The target is excinuclease ABC subunit A from Erwiniaceae.

Target sequence: MKWILITLLLASGLTTVSAQPDQDIEKELSTATLFSMGFNGFIAKEMPQQLIYGKALKDNNSVKIFESVMESATATPEGKAWAACGLWQKKEIDKIKVRKEYNNLPVTLLTGDILRQESLEKVIENIRLHGCKLRRSE

Starting binder sequence: SNYLTPKVKIILASAAAMEKPGESYFVYVQDENGEIAAKIVADKDGTVRVYEWRGDRFVLVKEEKLN

In silico complex, binder last:
Amino acid sequence: MKWILITLLLASGLTTVSAQPDQDIEKELSTATLFSMGFNGFIAKEMPQQLIYGKALKDNNSVKIFESVMESATATPEGKAWAACGLWQKKEIDKIKVRKEYNNLPVTLLTGDILRQESLEKVIENIRLHGCKLRRSE
Amino acid sequence: SNYLTPKVKIILASAAAMEKPGESYFVYVQDENGEIAAKIVADKDGTVRVYEWRGDRFVLVKEEKLN
Repeated sequence: MKWILITLLLASGLTTVSAQPDQDIEKELSTATLFSMGFNGFIAKEMPQQLIYGKALKDNNSVKIFESVMESATATPEGKAWAACGLWQKKEIDKIKVRKEYNNLPVTLLTGDILRQESLEKVIENIRLHGCKLRRSE
Repeated sequence: SNYLTPKVKIILASAAAMEKPGESYFVYVQDENGEIAAKIVADKDGTVRVYEWRGDRFVLVKEEKLN
């Protein structure tokens, strides 16, 4: 009687998904319900969307995250505004999407204690012309 | 006008949750002409009050408990 030993070599090199934190940041940014540029007036505390944006800016894949949000079919208009702001801050203005349908997408804006709505097209145009600069750190 | 859209409710709940107990969060709502149309006050307990501007004063027009 003969013993047949079949040795299976499993490659232990599983391709790890390297972007779990990046995917979480992208999702959080894509679901933003508020865009808040400039200083927060006074209330104080950073809004959750500003914290998510700060994490995205610090990420090693920041430009790709912002591009992905800009190109997303499901990202909110506010998420796309944050992404346009991020691309401006990363000096990637040529990657900021400008589409005619953005004129029909309302962005909820908070500046200080003033809440208003503006079209995504106008928000992006303002970012491209004037930037996305926060003044609270003077 | 319905100032308490789903997006606005999420904003208010998030902001009010960051306040200290006994404090409230508020915003002014600006219309398309740049005029203040309303004020919204959100308490930490989830009570939201909408005051509409009537040219000389704010008038309470809605009160809702978010949660």

Every structure and binding outcome here is computed rather than measured.

The first variant carries V27G, and its predicted binding worsens. In the starting design, V27 on the binder's first strand rests against target L115. Glycine removes that nonpolar side chain and makes the backbone more flexible, either of which could explain why the variant finds no reliable pose. The starting design remains the running best.

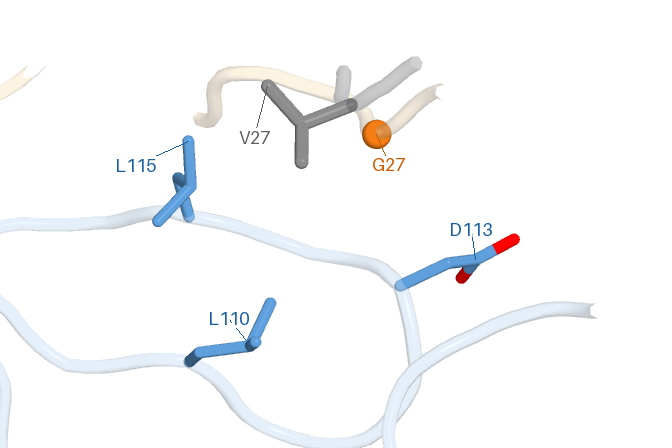
V27G is shown near target L110, D113 and L115, with the old side chain in gray, the new in orange and target residues in blue. The close-ups each come from a single predicted structure, whose polar contacts are dashed; the text counts only contacts that most of the models share.

The computed outcome of Q30E is a complex of about the same stability. Like glutamine, glutamate at this first-strand position lies against target I114 and R116 and forms a backbone hydrogen bond with L115. It adds a salt bridge to target R136, whose value may be offset by the cost of stripping water from the charges. The mutation is not kept.

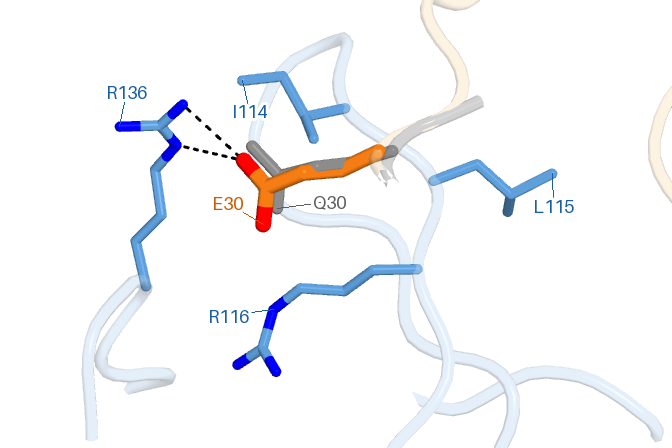
Q30E is shown with target I114, L115, R116 and R136.

Together, V27K and Y28I are expected to weaken the complex greatly. Binder Y28 lies along target D113 and I114, and its backbone pairs with D113 and L115. The variant puts a charge where V27 met nonpolar L115 and removes the neighboring aromatic ring. No dependable pose emerges, so the two effects cannot be separated, and both mutations are dropped.

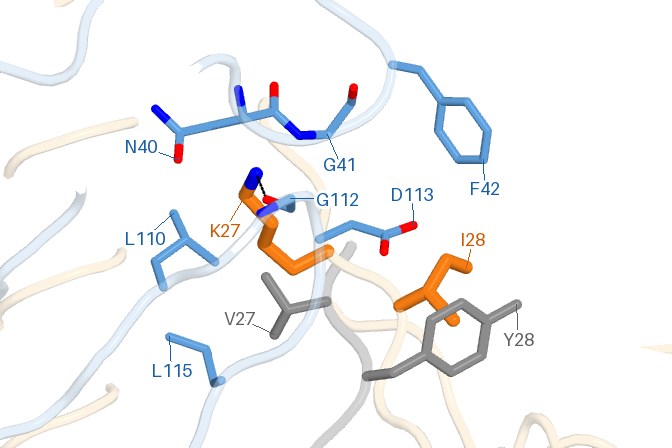
V27K and Y28I are shown near target F42, L110, D113 and L115.

Carrying Y28W, the binder is predicted to attach far less firmly. Tyrosine sits in the stretch that pairs with the target's backbone, and with tryptophan the binder cannot be placed with confidence. The larger ring may unsettle the pairing in this particular design, though there are no new contacts to confirm it. Tyrosine stays.

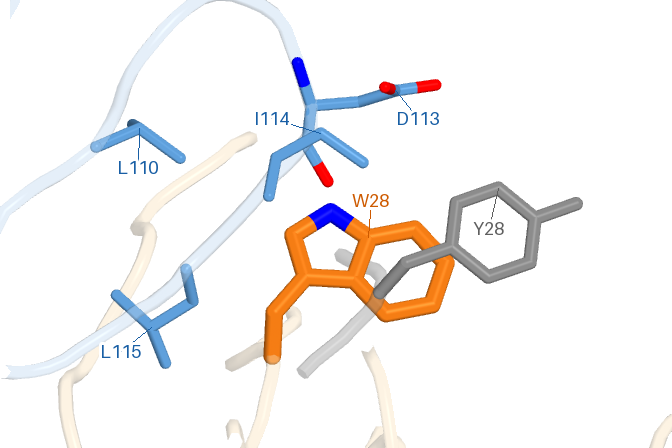
Y28W is laid onto the earlier design's pose beside target L110, D113, I114 and L115.

With E19L, the running best is outperformed in predicted binding. Glutamate in this binder loop only grazes target I43, whereas leucine settles against it, and binder Y25 gains contact with target N40. A hydrocarbon side chain probably suits the isoleucine better than a carboxylate does. E19L is carried forward.

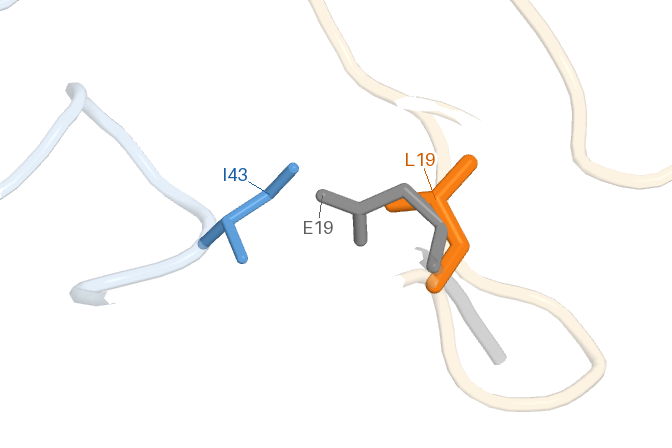
E19L is shown beside target I43.

The next variant places Y28W on the design containing L19, and predicted binding holds about level. Tryptophan preserves tyrosine's backbone hydrogen bonds to target D113 and L115 and its contacts with D113 and I114. A mutation that was very costly before is now tolerated, perhaps because L19 helps anchor the binder elsewhere. It offers no advantage and is not retained.

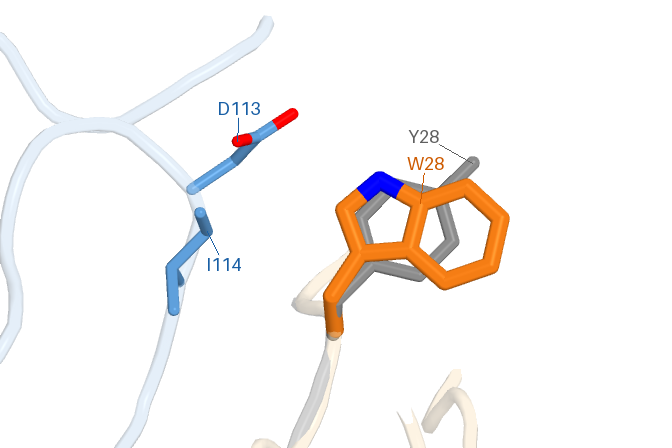
Y28W is shown with target D113 and I114.

The modelled effect of A15V with Y28I is to destabilize the complex. On the binder's first helix, valine makes fuller contact with target I43 and M47 than alanine did. On the strand, I28 keeps the backbone pairing but no longer packs against target D113, and binder Q30 loses contact with target R116. These losses may outweigh the gain, or valine may crowd its site. Neither mutation is kept.

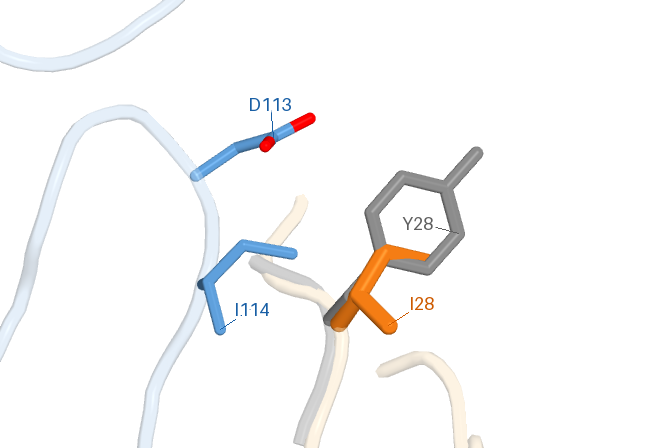
Y28I is shown beside target D113 and I114.

Q30W is expected to weaken the complex severely. Glutamine fits against target I114 and R116 while bonding to the backbone of L115, but the tryptophan variant has no trustworthy pose. Since the similarly sized glutamate was tolerated, the bulk of the indole ring is a plausible cause. The running best is unchanged.

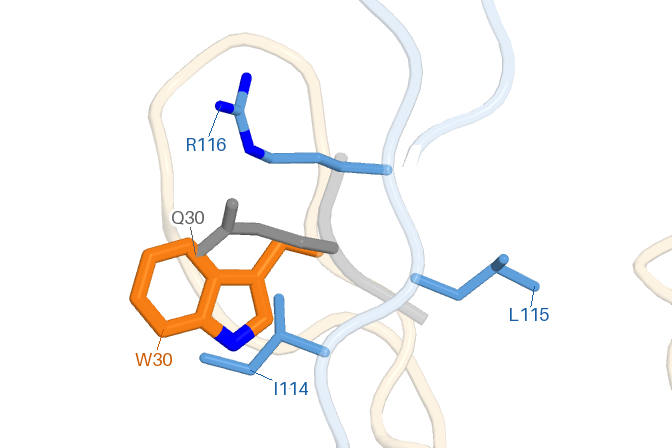
Q30W is shown with target I114, L115 and R116.

With K7Y, the binder should attach much less firmly, according to the prediction. K7, on the first helix, touches target T33 and forms a salt bridge with target E78. Tyrosine replaces a flexible, positively charged chain with a neutral ring, and no settled binding arrangement is found. Loss of the charge pair probably contributes, as may the change in shape. Lysine stays.

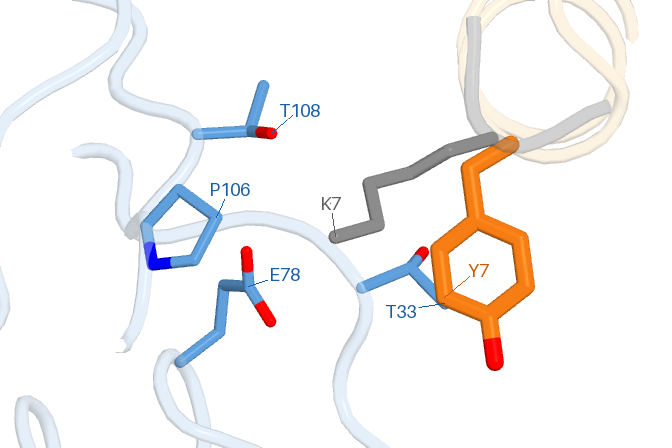
K7Y is laid onto the earlier design's pose near target T33, E78, P106 and T108.

If I11A and A15E are made together, the running best remains by far the better predicted binder. Both lie on the first helix, where I11 meets target L34 and A15 lightly brushes target I43 and M47. The variant shrinks one nonpolar contact and brings a charge toward another. Either could account for its lack of a convincing pose, and both are discarded.

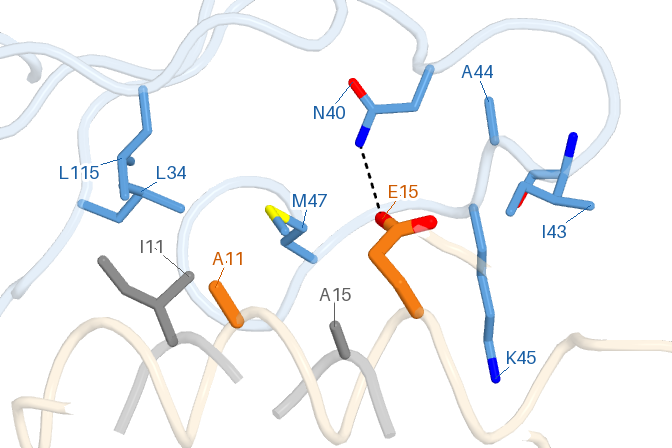
I11A and A15E are shown near target L34, I43, K45 and M47.

For S14Q, predicted binding improves. Serine on the binder's first helix already touches target P48. Glutamine maintains that contact and adds a hydrogen bond to target Q49, probably because its longer side chain carries a polar group to a partner that serine cannot reach. S14Q joins E19L in the running best.

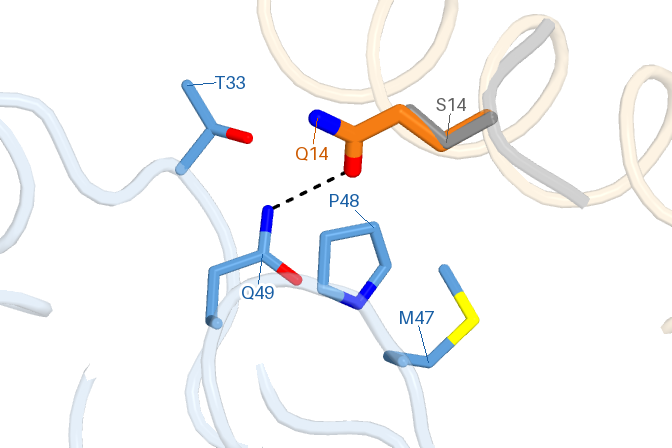
S14Q is shown with target T33, M47, P48 and Q49.

The computed result of V29S with Q30Y is a strongly destabilized complex. Binder V29 makes only glancing contact with target L115, but valine favors strand structure more than serine does. Tyrosine brings a ring to the site where Q30 meets target I114 and R116. The absence of a reliable pose recalls Q30W, although the serine may share responsibility. Neither mutation is retained.

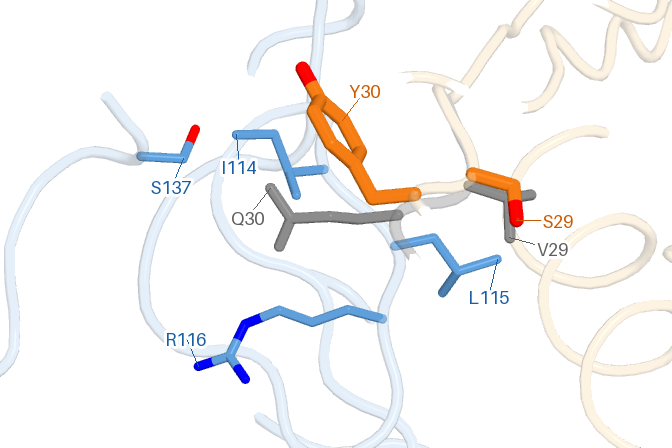
V29S and Q30Y are shown with target I114, L115, R116 and S137.

I10A is expected to weaken the complex. In the running best, this first-helix isoleucine only skims target T33, and alanine makes no lasting contact with the target. So small a contact does not fully explain the loss; isoleucine may also support neighboring binder side chains. I10 stays.

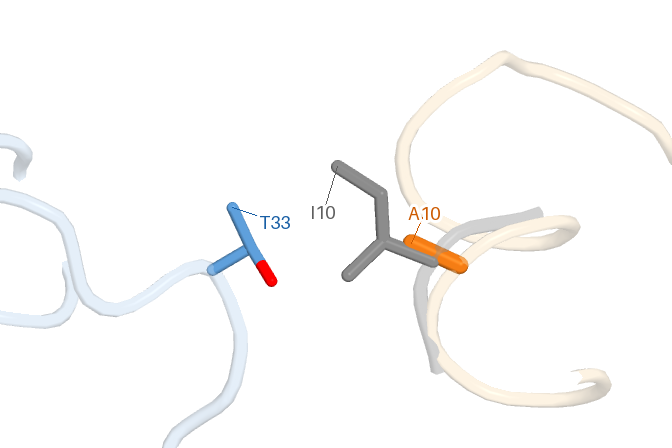
I10A is shown beside target T33.

Carrying F26T, the binder is predicted to hold the target more firmly. Phenylalanine on the first strand lies against target F42, whereas threonine just brushes target D113, and binder Y28 loses its contact with target I114. The contacts do not explain the gain, though threonine's preference for strands might contribute. F26T is carried forward.

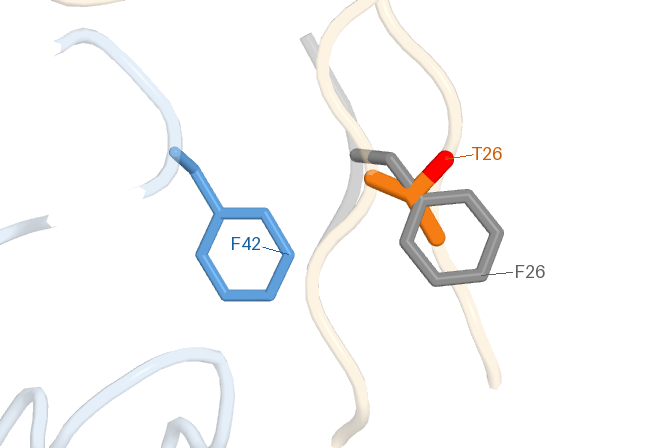
F26T is shown beside target F42.

If I36F is introduced, the running best is still the stronger binder in the prediction. Isoleucine in this binder loop makes slight contact with target I114, and phenylalanine, despite its size, makes no steady contact at all. The ring may fit the loop poorly, but the contacts offer little evidence. The mutation is set aside.

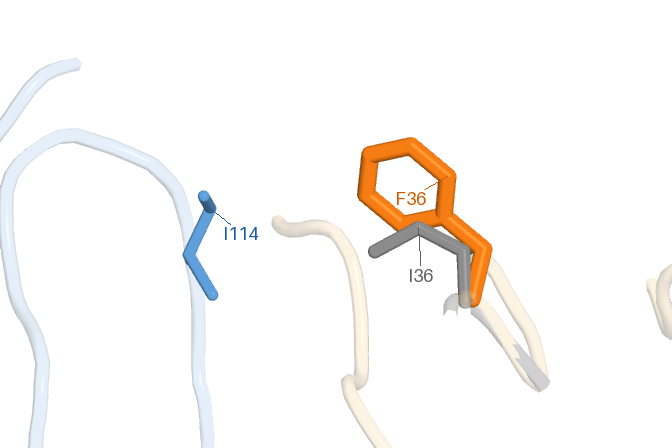
I36F is shown beside target I114.

The next variant combines Y25R and A42V, and predicted binding improves. On the binder's first strand, arginine keeps tyrosine's contacts with target F42 and I43 and adds a hydrogen bond to the F42 backbone. On the second strand, binder V42 reaches target F42, where alanine had no consistent contact.

Nearby, binder V27 shifts from target L115 to F42, binder A15 closes on target I43, and binder M18 gains a backbone hydrogen bond to target K45. Closer enclosure of this target loop probably explains the gain, which this variant cannot assign to either mutation. Both are kept.

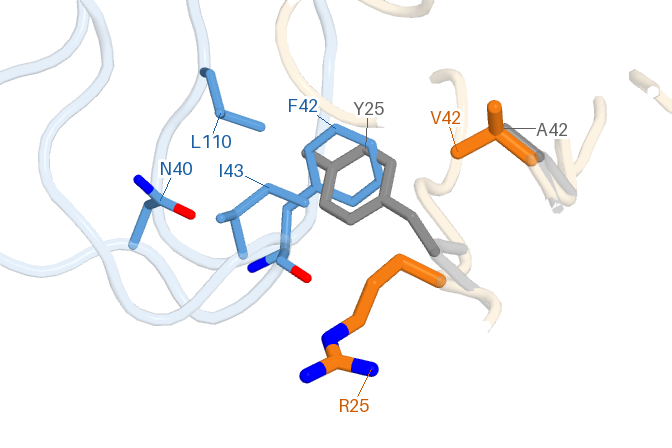
Y25R and A42V are shown with target N40, F42, I43 and L110.

The modelled outcome of R25G is a complex of essentially unchanged stability. Glycine gives up arginine's hydrogen bond and most of its contact with target F42 and I43. Binder V8 also leaves target L115, and binder M18 loses its hydrogen bond to target K45. In apparent compensation, binder L12 meets target F42, binder L19 meets target I43, and binder E23 forms a salt bridge with target K45. Arginine therefore seems dispensable when V42 is present, but glycine brings no gain and R25 stays.

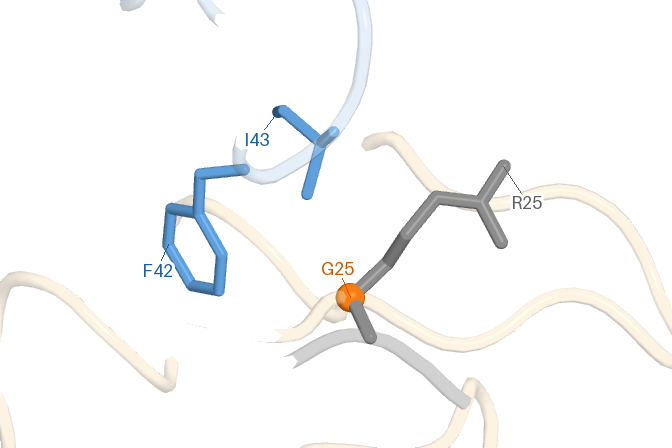
R25G is shown with target F42 and I43.

The best design overall carries S14Q, E19L, Y25R, F26T and A42V. It is predicted to bind far better than the start, with a confidently modelled interface.

Final binder sequence: SNYLTPKVKIILAQAAAMLKPGESRTVYVQDENGEIAAKIVVDKDGTVRVYEWRGDRFVLVKEEKLN

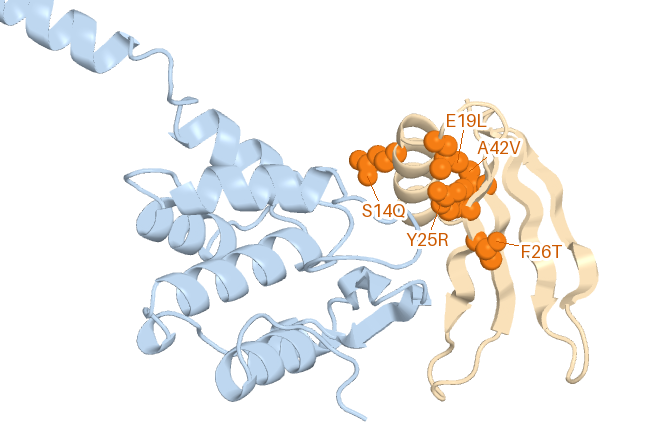
The final complex is shown with the target in pale blue, the binder in pale orange and the side chains that differ from the start as orange spheres.

The predictions favor a binder that presents a helix and a strand edge to this target. Along the helix, they favor a positive side chain at position 7, opposite target E78, and nonpolar ones at 8, 10 and 11, against target L115, T33 and L34 respectively. Position 14 benefits from a polar side chain long enough to reach target Q49. The small binder A15 and flexible M18 cover the target loop between F42 and M47.

Along the strand, binder positions 28 and 30 pair their backbones with the target's D113 to L115 segment. Tyrosine is the dependable choice at 28, with tryptophan tolerated in only one of the backgrounds tried, while glutamine or glutamate suits 30. Around target F42 and I43, the favored binder has valines at 27 and 42, threonine rather than phenylalanine at 26, and leucine rather than glutamate at 19, although that leucine's contact varies between designs. Position 25 accepts either arginine or glycine.

The predictions disfavor tyrosine at binder position 7, alanine at 10, glycine at 27, a bulky ring at 30 and phenylalanine at 36. With less certainty, because these mutations came only in pairs, they also argue against alanine at 11, valine or glutamate at 15, lysine at 27, isoleucine at 28 and serine at 29.